Interviewer: How does a nanobody grip a surface where small hydrophobic patches lie among lysines and acidic side chains? That is the problem at this site on the ADF-H domain of Drosophila melanogaster twinfilin.

The target is: EQLAKVFGKAKNGKFRVIKVSIENEQLSCGATAETKKDWERDYDKLIGPLLEKDVPCYILYRLDAKIPLGYSWLLISWTPDTASIRQKMVYASTKATLKTEFGSAYITEELHATTLDECTLEGYR

The starting nanobody is: QLQLVESGGGLVQAGGSMRLSCAASRNFDIILMGWHRQAPGKQRELVAKIFGGGTNYADSVKGRFTISRDNTKNTVYLQMNSLKVEDTAVYYCAAYVYDDGRTYWGQGTQVTVSS

Predicted complex (target, then binder):
Amino acid sequence: EQLAKVFGKAKNGKFRVIKVSIENEQLSCGATAETKKDWERDYDKLIGPLLEKDVPCYILYRLDAKIPLGYSWLLISWTPDTASIRQKMVYASTKATLKTEFGSAYITEELHATTLDECTLEGYR
Amino acid sequence: QLQLVESGGGLVQAGGSMRLSCAASRNFDIILMGWHRQAPGKQRELVAKIFGGGTNYADSVKGRFTISRDNTKNTVYLQMNSLKVEDTAVYYCAAYVYDDGRTYWGQGTQVTVSS
């Protein structure tokens, strides 16, 4: 499965960030980006361009902190207020499936964001 | 410092095709490239963008336009098929550079679709 392959590559260090969307009621890889610098320098530069003002998505972002399984990850649930009620409900109900498919043990930080300011490094902190 | 040069615009009949190109003047770490357009009396709108293996299109162009980027990541293309009069606009290339976190814009190229 393409998404599972992307997740595997990410856990092996290939990707800094994965954008995950829901297409036809299925989780789909929307975009990826490789590590450029450390997680702090990469944050705003890679996450910002992935967000669409009115369209929800999930962002899986690799932090450089180590855990027994490898590196820890941040899950951002981008659910802008301007998204339709149906999209908001679908993304809210699908988050658990995403965490299971990626591996809940890898996700050490979660952020629910409805504004772009919350998705910045400053907003995360 | 980064200059984006659009080319390929002009006059085309409705139902026709046209390909826009945009080249970056220098080899920067450009992580996102895209096309926007602005019709007379309207606000500039996103047409298509390409980032990290993903593409996004405005609803009005889905299925008709295709964005692509060459292997060097310094040139982006917009293939426009089944053109309509409402596609008439100035088309602007955009590039987002990792190094400085800024978006750079081209000067624009006119596309005119006649009936």

Designer: It has to cover the nonpolar atoms while giving buried polar groups partners. Every structure and outcome here is a computed prediction, not a measurement. Numbering runs sequentially along each chain, without an antibody scheme.

Interviewer: What does Ile31Leu do in CDR1?

Designer: It is predicted to weaken binding. Isoleucine grazes target Leu46 and leucine settles against it, but binder Phe51 loses target Pro49, and binder Asn56 loses its hydrogen bond to target Glu52. The altered branching may shift CDR2.

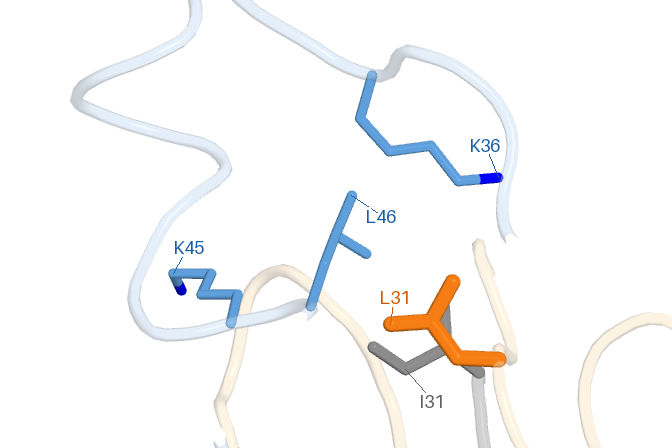
Ile31Leu is shown with the old side chain gray, the new one orange, and target Lys36, Lys45 and Leu46 blue. Here and below, any dashes link polar atoms that lie close in one sampled model; the text follows the consensus of the predictions, so the two can differ.

Interviewer: And Leu32Val/Val97Ile?

Designer: This variant is predicted to improve binding slightly and becomes the running best. Position 32 still just brushes target Pro49, and 97 still lacks a steady contact. Binder Ile31 now rests on target Leu46, suggesting an indirect benefit.

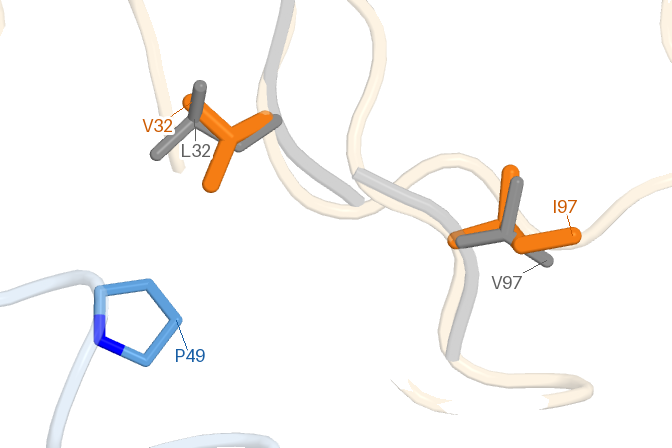
Leu32Val/Val97Ile is shown with target Pro49.

Interviewer: What about Asn56Asp in CDR2?

Designer: It is predicted to be harmless, with no gain, so asparagine stays. Aspartate forms a salt bridge with target Lys19 but replaces the hydrogen bond to target Glu52 with a close like charge. The effects plausibly cancel.

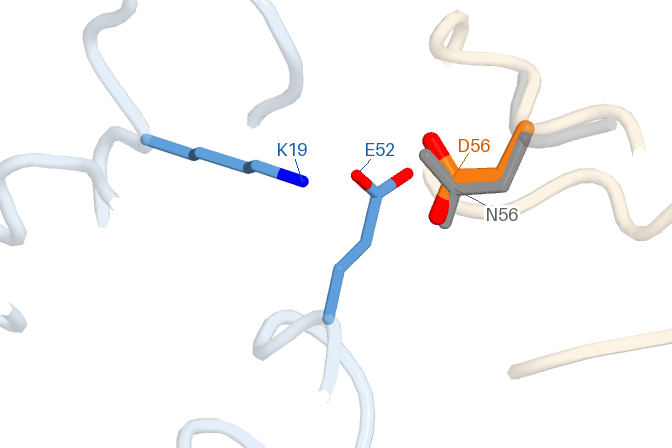
Asn56Asp appears with target Lys19 and Glu52.

Interviewer: And Phe51Ile, in the same loop?

Designer: That is predicted to boost binding slightly, and it is kept. Phenylalanine lies against target Ala31 and Leu50, whereas isoleucine covers Pro49 and Leu50, perhaps fitting that nonpolar patch a little better.

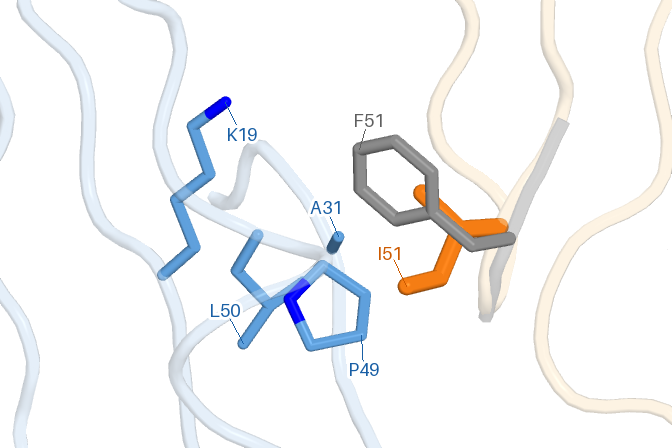
Phe51Ile is drawn with target Ala31, Pro49 and Leu50.

Interviewer: What happens with Lys49Met?

Designer: It is predicted to impair binding severely. Lysine donates a hydrogen bond to the backbone of target Pro49; methionine cannot, and finds no steady partner. The backbone pairing of binder Gly52 with target Thr32 also goes, so lysine may help seat CDR2.

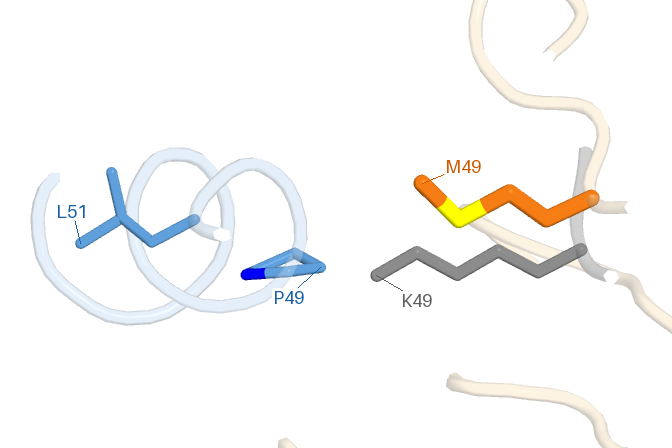
Lys49Met appears with target Pro49 and Leu51.

Interviewer: How does Asp29Glu/Ile51Tyr/Asn56Tyr fare?

Designer: It is predicted to strengthen binding, and all three changes carry forward. Binder Tyr51 lies on target Ala31 and Leu50 and hydrogen-bonds to Glu52. Binder Tyr56 gives up asparagine's hydrogen bond but spans target Glu52 and Val55. Binder Lys49 switches from the target's Pro49 backbone to a salt bridge with Glu52, while position 29 loses its bridge to target Lys36. The network around Glu52 probably outweighs that loss, though no single change can take the credit.

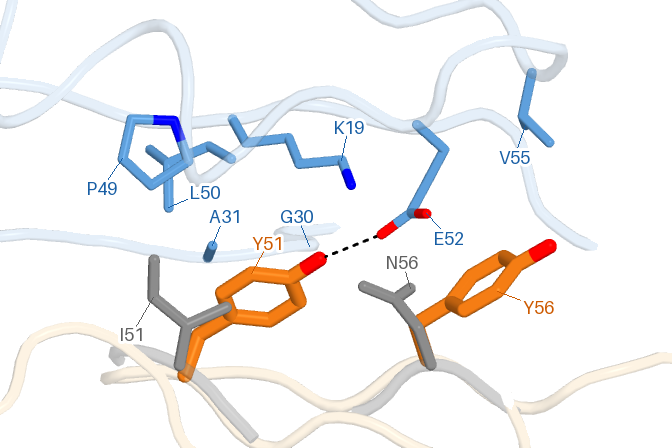
Ile51Tyr/Asn56Tyr is shown with target Ala31, Leu50, Glu52 and Val55.

Interviewer: What about Gly54Gln/Tyr96Gln?

Designer: The pair is predicted to diminish binding sharply. Binder Gln54 presses on target Gly30 and Ala31, which glycine only skims. In CDR3, Gln96 keeps target Pro49 but loses tyrosine's packing and hydrogen bond with target Lys45. Binder Lys49 and Tyr51 also release target Glu52. Either change could be responsible.

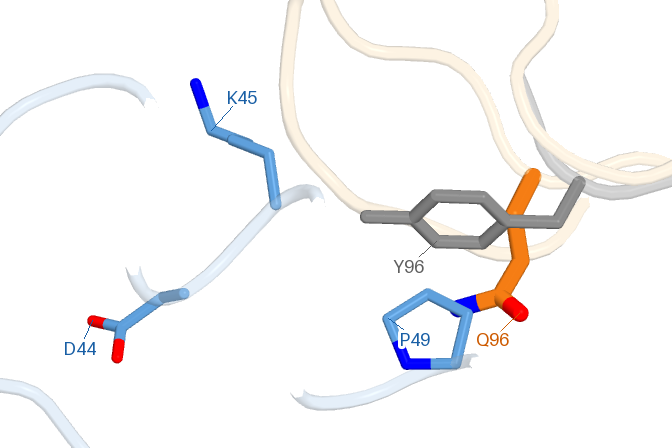
Tyr96Gln is drawn with target Asp44, Lys45 and Pro49.

Interviewer: And Tyr51Trp/Gly53Met/Tyr56Lys?

Designer: This is predicted to be very harmful. Tryptophan keeps target Ala31 and Leu50 but lacks the hydrogen bond to Glu52, and methionine reaches target Val6 and Phe15. Binder Lys56 leaves target Val55 and takes over the Glu52 salt bridge from binder Lys49. Backbone pairing with target Thr32 moves from binder position 52 to 51, suggesting a displaced loop.

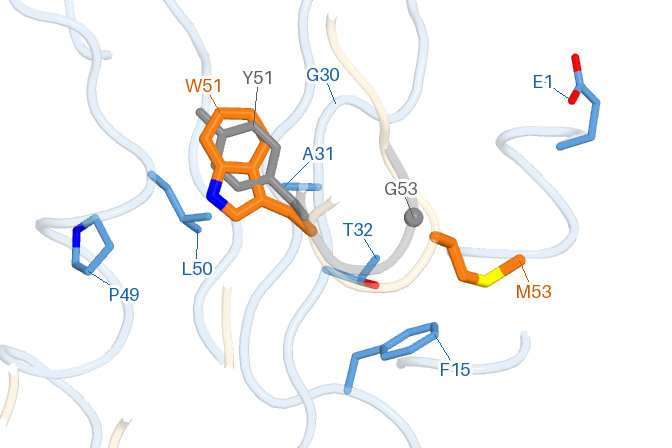
Tyr51Trp/Gly53Met appears with target Phe15, Ala31, Thr32 and Leu50.

Interviewer: What comes of Glu29Asp/Tyr56Asp/Ile97Leu?

Designer: It is predicted to weaken binding greatly. Binder Asp29 and Asp56 form salt bridges with target Lys36 and Lys19, respectively, and position 97 still has no steady partner. But Asp56 replaces a ring with negative charge beside target Glu52, which loses its bonds to binder Lys49 and Tyr51. Aspartate roughly matches asparagine in the earlier variant, so losing tyrosine may be the larger cost.

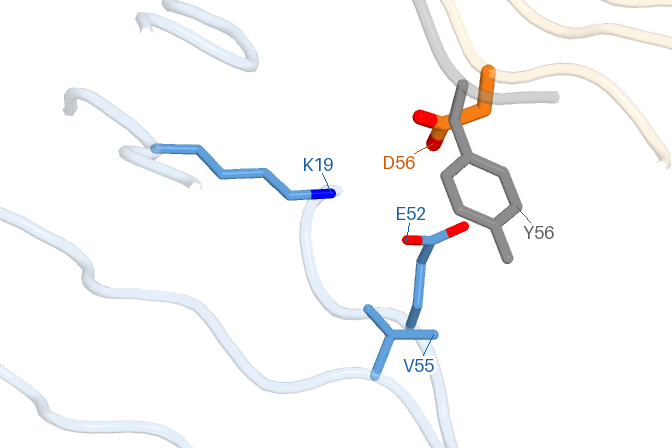
Tyr56Asp is shown with target Lys19, Glu52 and Val55.

Interviewer: How about Tyr51Phe/Tyr56Asn?

Designer: Together they are predicted to impair binding heavily. Lacking the hydroxyl that bonds to target Glu52, phenylalanine sits on target Ala33, Pro49 and Leu50. Asparagine hardly reaches Glu52, and binder Lys49 loses its salt bridge, so the tyrosines may support that pairing.

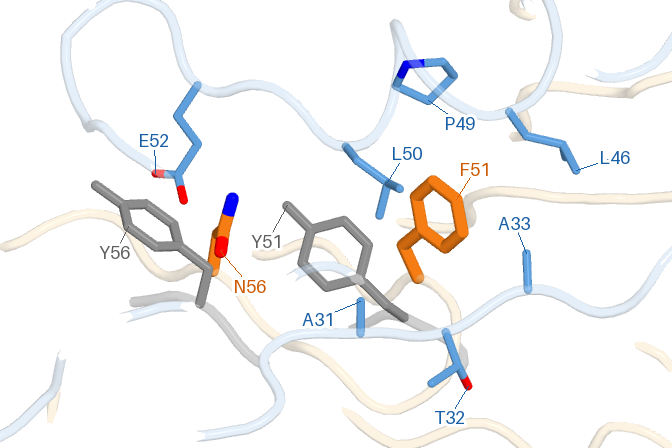
Tyr51Phe/Tyr56Asn is drawn with target Ala33, Pro49, Leu50 and Glu52.

Interviewer: And Lys49His/Gly52Arg?

Designer: That variant is predicted to diminish binding greatly. It replaces both the lysine bridging to target Glu52 and the glycine paired with target Thr32. No reliable bound arrangement emerges, so new contacts cannot explain the result.

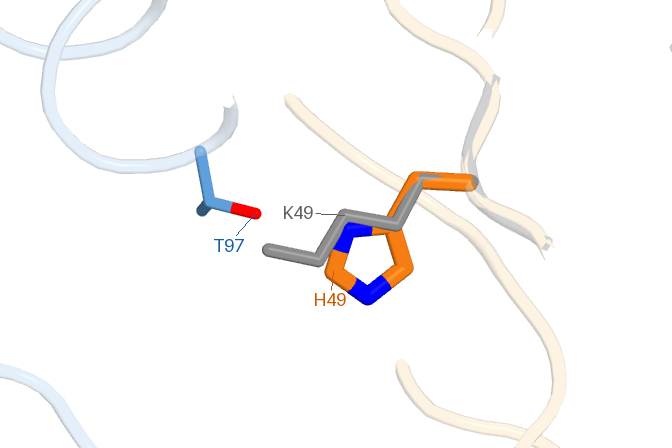
Lys49His appears with target Thr97, the old binder laid onto the new pose.

Interviewer: What does Glu29Trp/Tyr56Ile do?

Designer: It is predicted to be very harmful. A bulky ring replaces a glutamate that only grazes target Lys36, and the tyrosine covering target Glu52 and Val55 is removed. The nanobody's placement is too uncertain to say more.

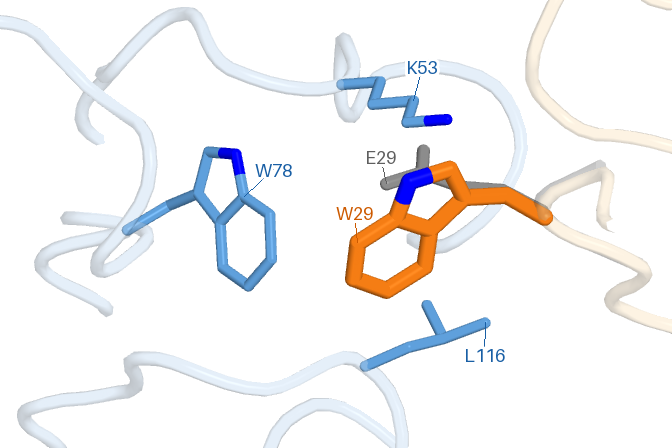
Glu29Trp appears with target Lys53, Trp78 and Leu116, the old binder superimposed on the new pose.

Interviewer: And Val32Met/Gly53Leu?

Designer: These are predicted to weaken binding. Methionine loosens valine's contact with target Pro49, while leucine adds packing against target Phe15 and Thr32. Binder Tyr51 now pairs with the Thr32 backbone, and both it and binder Lys49 lose their bonds to target Glu52. The added bulk may reposition CDR2.

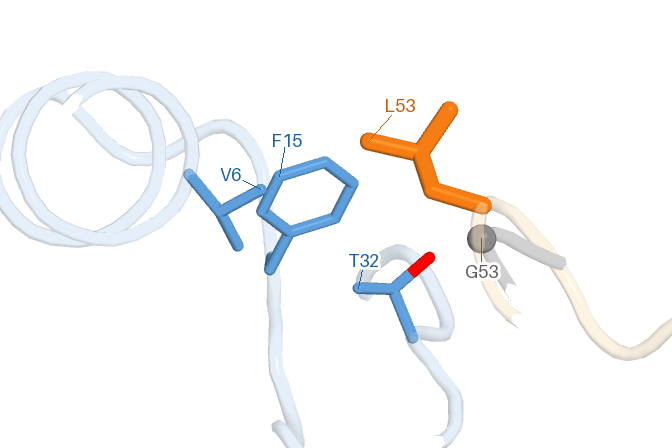
Gly53Leu is shown with target Val6, Phe15 and Thr32.

Interviewer: What about Ile31Asn/Gly54Ile/Tyr96Leu?

Designer: The combination is predicted to impair binding severely. It replaces side chains resting on target Leu46, Lys45 and Pro49, and puts a branched residue in place of a flexible glycine. Without a trustworthy pose, the cause stays unresolved.

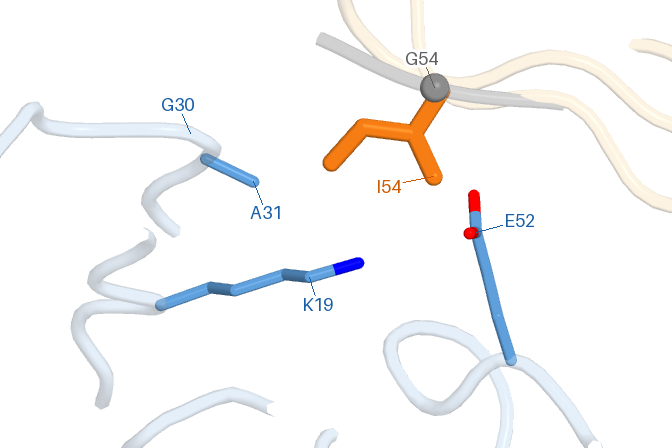
Gly54Ile appears with target Lys19, Gly30, Ala31 and Glu52, the old binder overlaid on the new pose.

Interviewer: How does Glu29Asp/Tyr51Phe compare?

Designer: It is predicted to diminish binding sharply. Aspartate regains the salt bridge to target Lys36, but phenylalanine cannot hydrogen-bond to target Glu52 and shifts toward Ala33 and Pro49. Binder Lys49 leaves Glu52, and binder Tyr56 leaves target Val55. This again points to the Tyr51 hydroxyl, without isolating it.

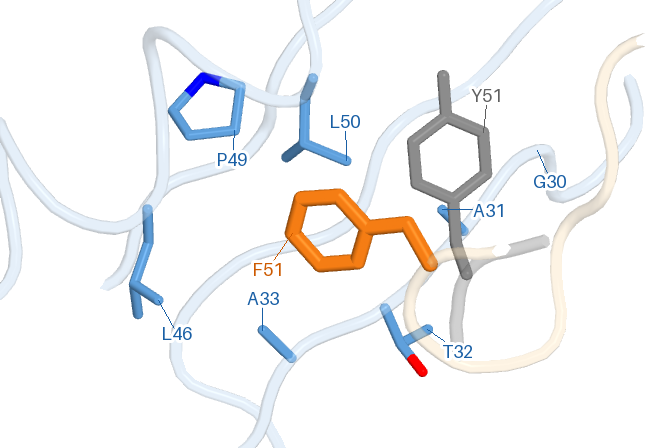
Tyr51Phe is drawn with target Ala31, Ala33, Pro49 and Leu50.

Interviewer: And Gly52Leu/Tyr96Trp?

Designer: This pair is predicted to weaken binding greatly. Leucine preserves the backbone bonds to target Thr32, and tryptophan keeps the hydrogen bond to target Lys45 but no longer packs against it. Binder Tyr98 loses its own bond to Lys45, and binder Lys49 and Tyr56 each lose some packing. The larger side chains may spoil the fit.

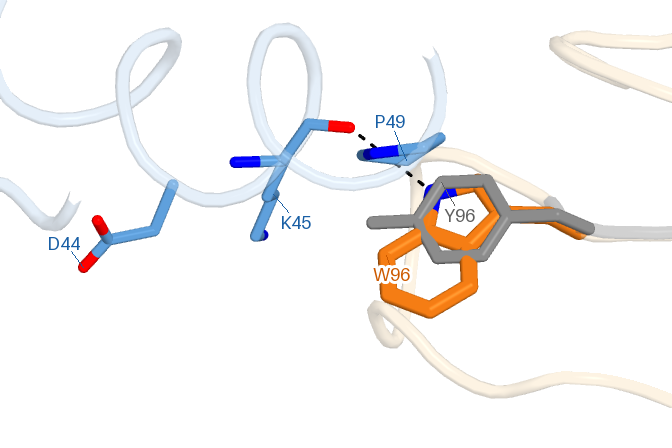
Tyr96Trp is shown with target Asp44, Lys45 and Pro49.

Interviewer: Which design comes out best overall?

Designer: The one carrying Asp29Glu/Leu32Val/Phe51Tyr/Asn56Tyr/Val97Ile. Its interface is modelled with confidence, and together these changes are predicted to improve binding greatly over the start.

Its sequence is: QLQLVESGGGLVQAGGSMRLSCAASRNFEIIVMGWHRQAPGKQRELVAKIYGGGTYYADSVKGRFTISRDNTKNTVYLQMNSLKVEDTAVYYCAAYIYDDGRTYWGQGTQVTVSS

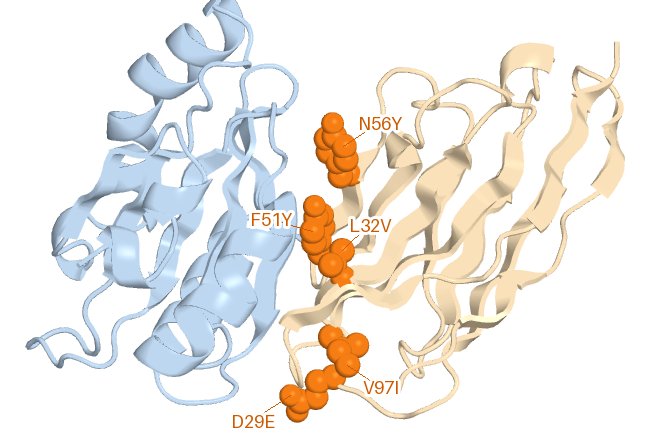
The final complex shows the target pale blue and the binder pale orange, with side chains that differ from the start as orange spheres.

Interviewer: So what does this target want from a binder?

Designer: The predictions favor surrounding target Glu52 with three CDR2 side chains: Lys49 for a salt bridge, Tyr51 for a hydrogen bond plus a ring on target Ala31 and Leu50, and Tyr56 for packing that extends to target Val55. They also favor glycines at binder positions 52 to 54, with Gly52 pairing with the target's Thr32 backbone, although those glycines are only ever replaced alongside other changes.

In CDR3, the favored design sets Tyr96 against target Lys45 and Pro49, while Tyr98, never varied, lies among target Lys36, Lys37, Lys45 and Leu46 and hydrogen-bonds to Asp42. In CDR1, the branched, nonpolar Ile31 and Val32 cover target Leu46 and Pro49.

The predictions disfavor adding bulk to the glycine stretch, replacing binder Lys49 or the tyrosines at 51, 56 and 96, and gaining outlying salt bridges at the expense of the network around target Glu52.